Engineer: The target is an OmpR/PhoB-type domain-containing protein from Planctomycetia.

Target sequence: MTTATRELEFIAPETVAFRKKKVRVGGTSYRLLQTMFASTTGVVSVADLCPQVWGRTDVEHNTVKGAVHRARQVLMGLRHPLRCMLDGDVVRLE

Starting minibinder: QAYVRVRVLVNDSGFDRLMDALLALEDEDGDFEADFSEEGDGFRVRLRIPKSSLERLREFMERNVSSRDYPGFRIIEQ

This is the structural model for those sequences.
């Protein structure tokens, strides 16, 4: 039985860590990952995500797509087992 | 085994190729010490890596990161 970990360490203001790896990130990546990993379901609507990450609701789709892509790269650099994916109007950890 | 410390500068697509290479090399040679920093549209990566693994990494990056990705890919030895 394998359970994907929802662990990610946030070292304010600019570092995320997993086990013995760390990545220095920009504010967008930091807040996006923080929002996603705080979610109990690992699913956050784009509408709910945008205020947390950008402080506003009128964020272009390509901006959200780029931020989710970058967050996925950060998790890959950490060798984290979860991936951050944009799926329609929601972002999910899977 | 001789180790070197390098900084790797990559753009967005170069990072994906770098991770492909590092994961494959780490499967063979064990985990490398690595620190990553987001920089602009890409990453700056500091690695401590065996010299032989660095040569394989450079070859892979040169083969798989096209010339249109220059200069978004650089390896700087310390």
């Amino acid at each position: 039985m394998t359970t994907a970990t929802r662990e990610l360490e946030f070292i304010a203001p600019e570092t995320v860590a997993f086990r013995k790896k760390k990545v220095r990130v920009g504010g967008t990546s930091y807040r996006l990952l923080q929002t996603m990993f705080a979610s109990t379901t690992g699913v956050v609507s784009v509408a709910d995500l945008c205020p947390q990450v950008w402080g506003r609701t009128d964020v272009e789709h390509n901006t959200v797509k780029g931020a989710v892509h970058r967050a996925r790269q950060v998790l890959m650099g950490l060798r984290h087992p979860l991936r951050c994916m944009l799926d329609g109007d929601v972002v999910r950890l899977e | 085994q001789a180790y070197v410390r390098v900084r790797v500068l990559v753009n967005d697509s170069g990072f994906d190729r770098l991770m492909d290479a590092l994961l494959a090399l780490e499967d063979e040679d064990g985990d490398f010490e690595a620190d990553f920093s987001e920089e602009g549209d890409g990453f700056r990566v500091r690695l401590r890596i065996p010299k032989s693994s660095l040569e394989r990494l450079r070859e892979f990056m040169e083969r798989n990161v096209s010339s249109r990705d220059y200069p978004g890919f650089r390896i700087i030895e310390q």

Analyst: All structures and binding changes here come from a prediction model's assessment of each variant, not from measurement.

Engineer: The first step makes D31->R and D41->P in the binder's loops. D31 grazes target K21, and D41's backbone hydrogen-bonds to target R70. Would this variant outcompete the starting design?

Analyst: No, it is predicted to lose badly. P41 keeps the backbone bond, while R31 finds no lasting partner. Arginine may be repelled near target K21, or proline may strain its loop.

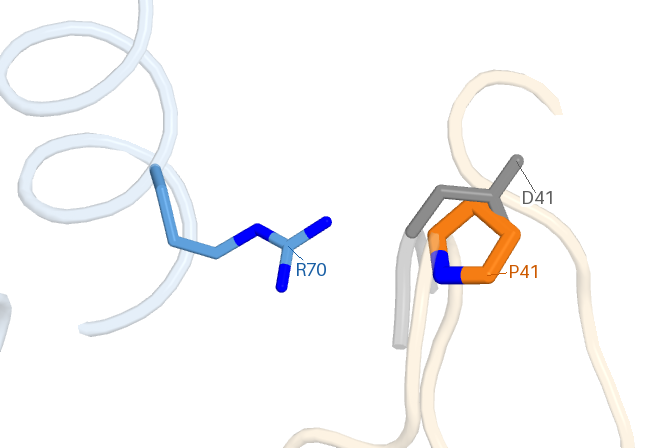
D41->P beside target R70, with the old side chain gray, the new one orange and target residues blue. The close-ups each come from a single predicted structure, whose polar contacts are dashed; the discussion ignores those that don't recur across predictions.

Engineer: Is binding enhanced by R5->V in the first strand and A24->E in the first helix? Neither original residue keeps contact with the target.

Analyst: No, predicted binding is essentially unaltered. The replacements also stay clear of the target, which probably explains it.

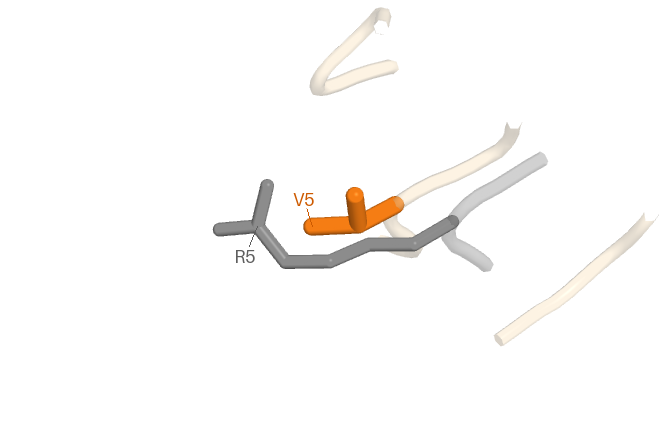
R5->V, with no target residue near enough to draw.

Engineer: E38, in the second strand, pairs its backbone with target R24, lies against V25 and R70, hydrogen-bonds to S29 and the G26 backbone, and salt-bridges R70. What does E38->M do to the complex?

Analyst: It weakens it sharply in the prediction, leaving no reliable binding pose. Methionine has the length but lacks the carboxylate that target S29 and R70 seem to need.

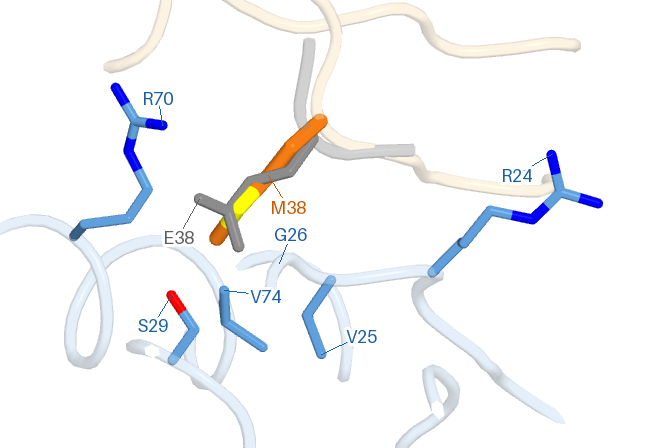
E38->M, overlaid on the parent's pose, near target R24, S29 and R70.

Engineer: If we swap in E38->K at that same site by target S29 and R70, does the binder hold on any differently?

Analyst: Yes, it is predicted to lose much of its hold, with no dependable placement. Lysine would turn the attraction to target R70 into repulsion.

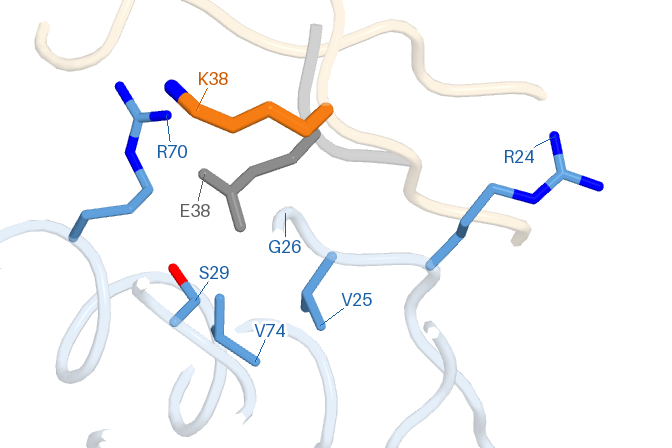
E38->K, overlaid on the parent's pose, near target G26, S29 and R70.

Engineer: D35, on the same strand, just brushes target K22. Would D35->S outcompete the parent sequence?

Analyst: Plausibly not; they look evenly matched. Serine rests against target K22 and binder A34 gains backbone pairing there, but other contacts slip, perhaps cancelling the gain. The starting design remains the parent sequence.

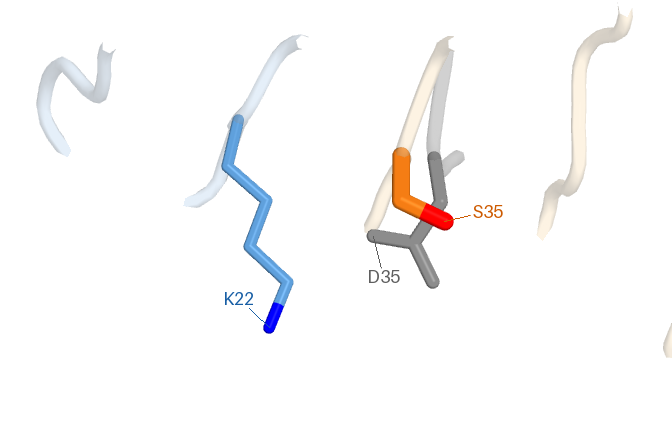
D35->S beside target K22.

Engineer: In the first helix, L23 skims target R79 and E26 salt-bridges it. Is binding enhanced by L23->N with E26->R?

Analyst: No, predicted binding is greatly diminished, and the pose becomes uncertain. Placing an arginine against target R79 is a likely cause, though this step alone cannot separate the mutations.

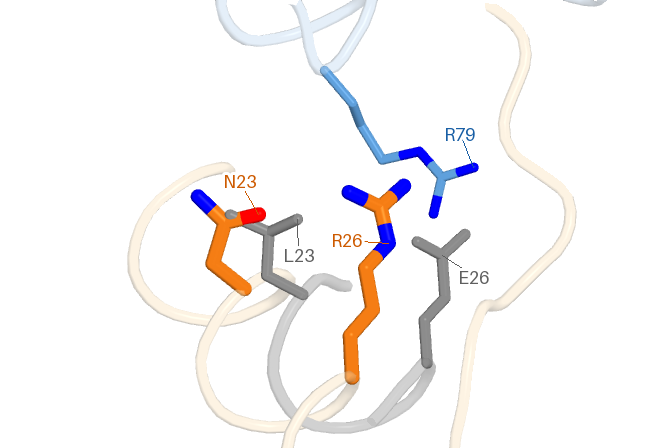
L23->N and E26->R near target R79.

Engineer: What do E38->L and F43->T do to the complex? E38 bonds to target S29 and R70, while F43, in the third strand, lies against the target helix at R70, Q73 and V74.

Analyst: They are predicted to weaken it severely, with no convincing pose. Leucine cannot make glutamate's polar bonds and threonine covers less surface than phenylalanine, so both could contribute.

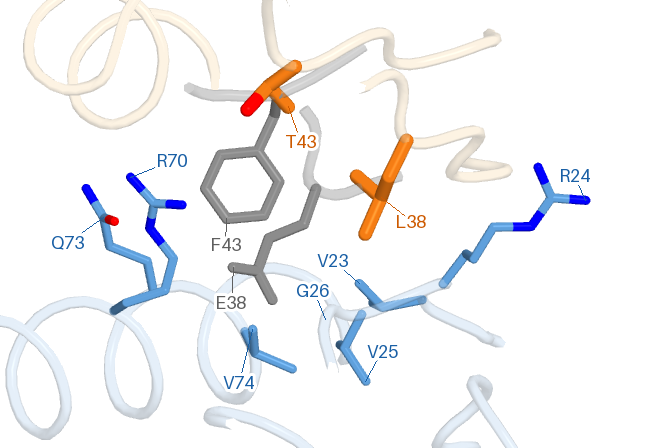
E38->L and F43->T, overlaid on the parent's pose, near target V25, R70, Q73 and V74.

Engineer: L23 only skims target R79. F36, in the second strand, sits against target V23 and G77 and pairs its backbone with R24. With L23->W and F36->K, does the binder hold on differently?

Analyst: Yes, its modelled hold is far poorer, and no pose is trustworthy. Lysine may put charge into a nonpolar spot, and tryptophan may be too bulky.

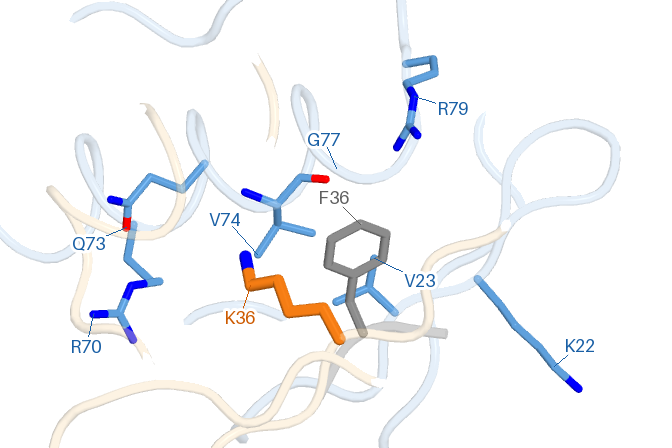
F36->K, overlaid on the parent's pose, near target V23 and G77.

Engineer: Would L23->N alone, replacing that faint touch on target R79, outcompete the parent sequence?

Analyst: Yes, plausibly it would, and it becomes the parent sequence. N23 makes a backbone hydrogen bond to target R79, while binder D27 gains a salt bridge to R79 and E26 one to K21. A small polar residue may let the arginine settle among these acids. This also points to E26->R as the trouble in the earlier pair.

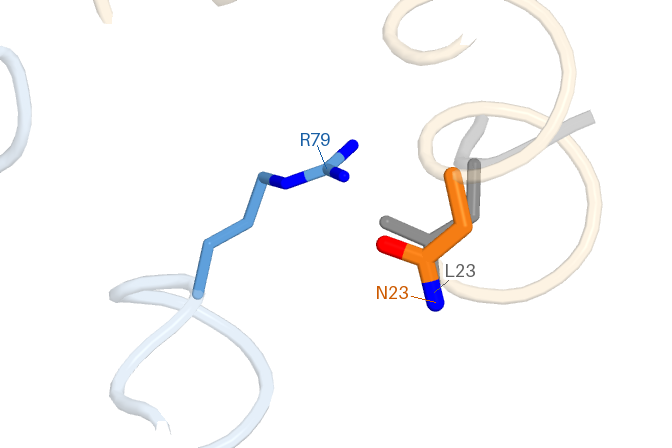
L23->N beside target R79.

Engineer: Helix residue D16 hydrogen-bonds to target Q73, and loop residue D31 now salt-bridges target R79. Is binding enhanced by D16->E with D31->E?

Analyst: Yes, predicted binding is enhanced, and both are carried forward. E16 keeps its bond and also lies against target Q73 and M76. E31 shifts its salt bridging to target R19 and K21 and touches K20 and R79. Extra reach with the same charge probably helps, though neither mutation can be credited alone.

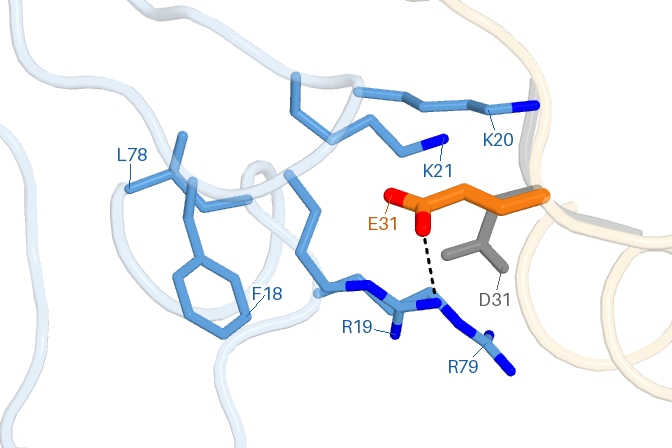
D31->E among target R19, K20, K21 and R79.

Engineer: E26 now salt-bridges target K21 and R79 and leans on R79. What does E26->T do to the complex?

Analyst: It weakens it greatly in the model, which cannot place the binder with confidence. Threonine is short and neutral, so it presumably cannot link those basic residues.

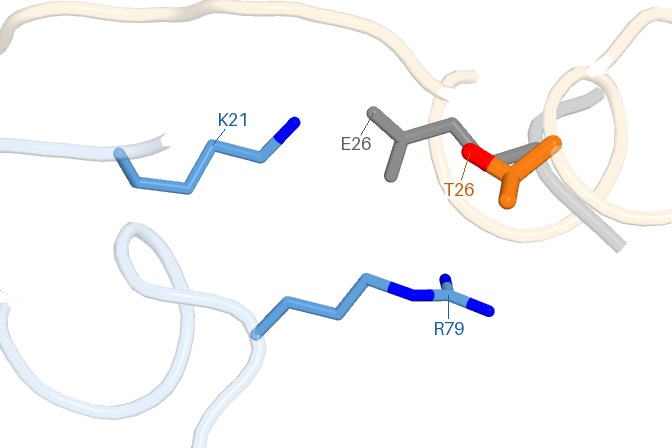
E26->T, overlaid on the parent's pose, near target K21 and R79.

Engineer: N23 now hydrogen-bonds to target R79 through both backbone and side chain. If we swap in N23->F, does the hold change?

Analyst: Yes, it is predicted to lose some hold. The ring lies against target M76 and R79, but the hydrogen bonds go, and binder E26 and E31 fit less closely against R79. Polar bonding seems worth more here than bulk.

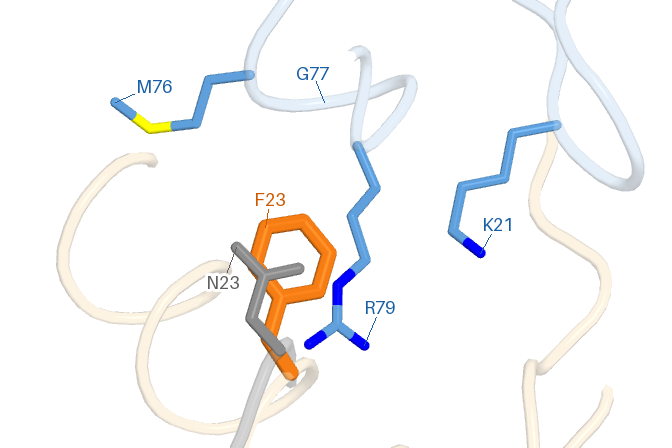
N23->F near target M76 and R79.

Engineer: Would D27->L with E38->Q outcompete the parent sequence? Helix residue D27 salt-bridges target R79, and E38 bonds to target S29 and R70.

Analyst: No, it would plausibly lose by a wide margin, and its pose is unresolved. Glutamine keeps glutamate's shape, but each mutation removes a charge facing a target arginine, and either could be responsible.

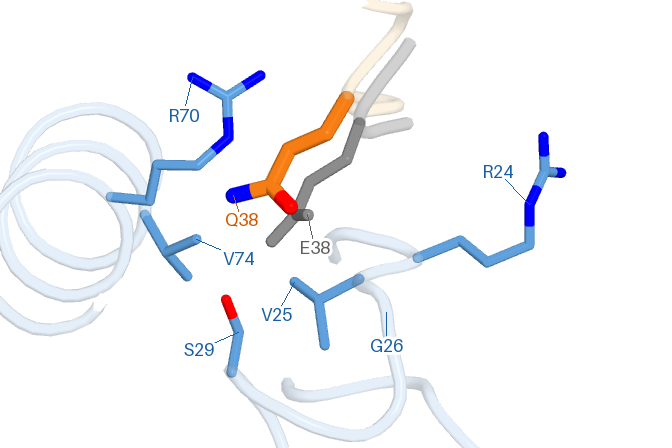
E38->Q near target R24, S29 and R70.

Engineer: F36 now touches target K21, V23 and G77, and pairs its backbone with K22 and R24. Is binding enhanced by F36->I?

Analyst: Yes, the prediction improves, so I36 joins the parent sequence. It keeps the backbone pairing and the contacts with target V23 and G77, while binder N23 settles against target R79. Isoleucine favors strands and may fit more neatly, though some contacts are lost and the cause is unclear.

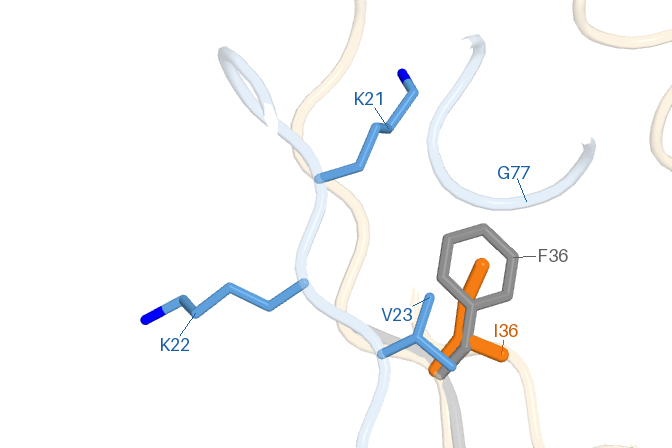
F36->I near target K21, K22, V23 and G77.

Engineer: A34, in the second strand, pairs its backbone with target K20 and K22 and touches K21. E38 still bonds to target S29 and R70. What do A34->L and E38->M do to the complex?

Analyst: They weaken it, by prediction. L34 reproduces alanine's contacts. M38 keeps the backbone pairing and still lies against target V25 and R70, but loses the S29 hydrogen bond and the salt bridge, which is the likelier cost.

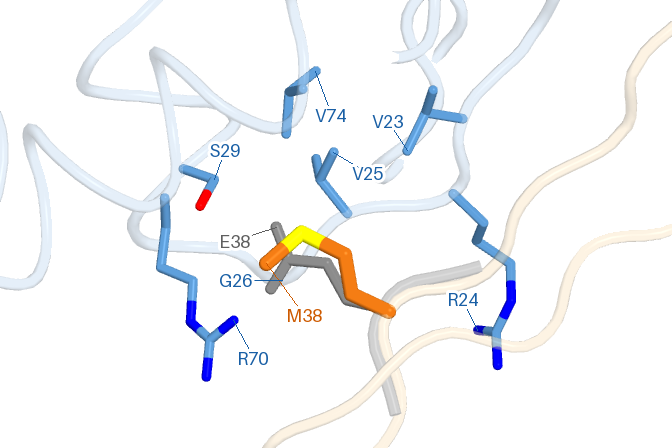
E38->M near target V25, S29 and R70.

Engineer: F43 rests against target R70 and Q73. If we swap in F43->W, does the binder hold on differently?

Analyst: Yes, its predicted hold drops steeply. Tryptophan touches only target R70. Binder D12 loses its bond to target Q73, and binder E16 a salt bridge to target R72, suggesting that the larger ring pushes the helices apart.

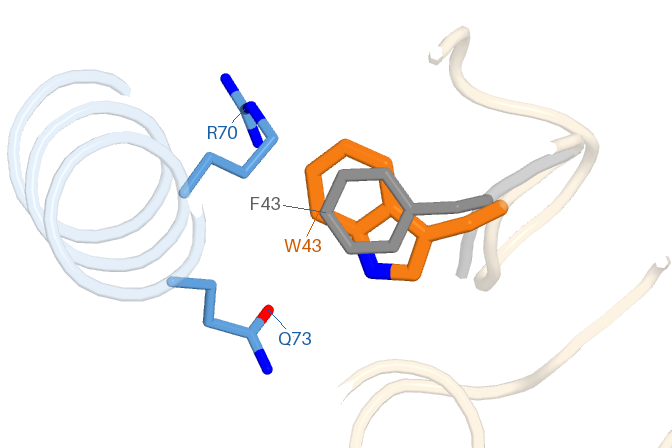
F43->W near target R70 and Q73, with the parent binder overlaid on the new pose.

Engineer: Would S37->V with I75->V outcompete the parent sequence? Strand residue S37 grazes target R24, and loop residue I75 has no lasting target contact.

Analyst: No, it is predicted to lose heavily, with no credible pose. The contacts do not explain this; an effect on the binder's own fold is possible.

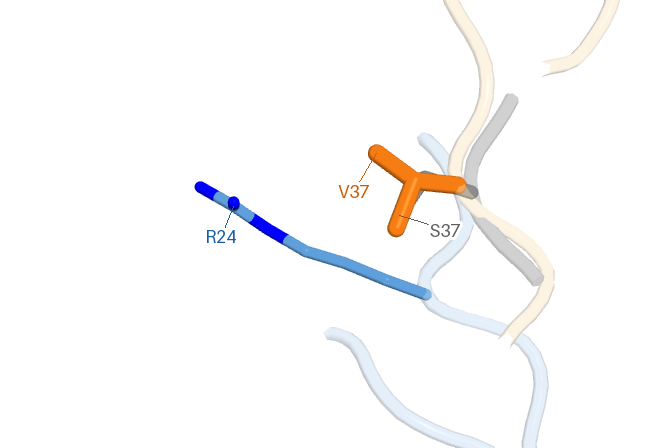
S37->V, overlaid on the parent's pose, beside target R24.

Engineer: Loop residue F32 makes a backbone hydrogen bond to target K21, and E38 has its bonds to target S29 and R70. Is binding enhanced by F32->V with E38->M?

Analyst: No, computed binding is much diminished. V32 keeps the backbone bond, but M38 again gives up the polar side-chain contacts. Binder D12 picks up target R70 while losing H69. The missing carboxylate probably matters, and the smaller residue at 32 may add to the loss.

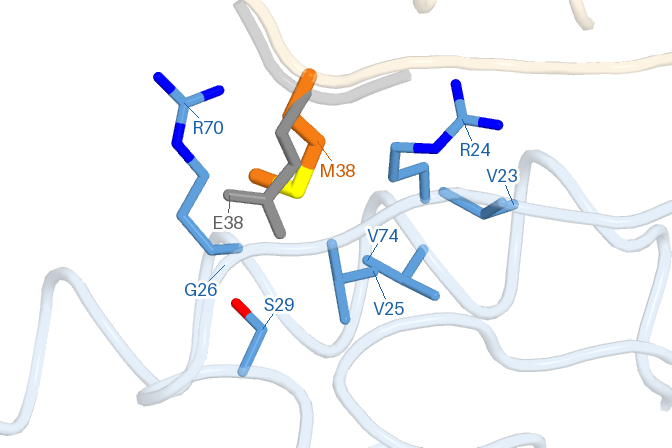
E38->M near target R24, V25, S29 and R70.

Engineer: Helix residue D20 only brushes target M76. What does D20->L do to the complex?

Analyst: Nothing notable is predicted, so the parent sequence stands. Leucine nestles against target M76, but binder E16 loses its salt bridge to target R72, perhaps an even trade.

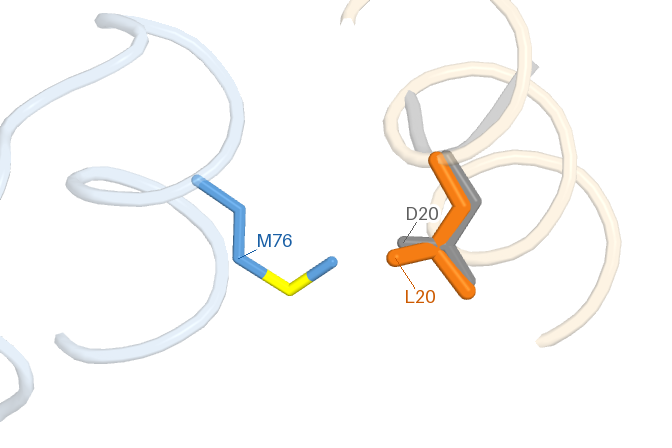
D20->L beside target M76.

Engineer: Which design comes out best overall?

Analyst: The one carrying D16->E, L23->N, D31->E and F36->I. It is predicted to bind far better than the start, with a confidently modelled interface.

Final sequence: QAYVRVRVLVNDSGFERLMDALNALEDEDGEFEADISEEGDGFRVRLRIPKSSLERLREFMERNVSSRDYPGFRIIEQ

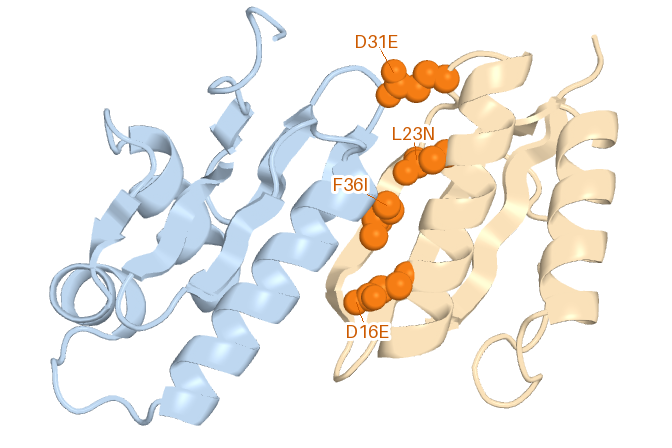
The final complex, target pale blue and binder pale orange, with side chains that differ from the start as orange spheres.

Engineer: What does this target want from a binder?

Analyst: The predictions favor acids facing its basic surface: binder E38 at target S29 and R70, E26 between target K21 and R79, D27 at target R79, and E31 at target R19 and K21. The evidence is firmest for E38 and E26. A small polar residue at binder 23, such as asparagine, completes the setting for target R79.

They also favor pairing the backbone of binder 34, 36 and 38 with the target from K20 to R24, with a compact hydrophobic residue such as isoleucine at 36. Against the target helix, binder D12 and E16 hydrogen-bond to Q73, while F15, M19 and F43 supply nonpolar contact.

They disfavor neutralizing or reversing the charge at binder 26 or 38, and putting an aromatic ring at 23 or tryptophan at 43. Added hydrophobic contact at the edge, as at binder 20, brings no predicted gain.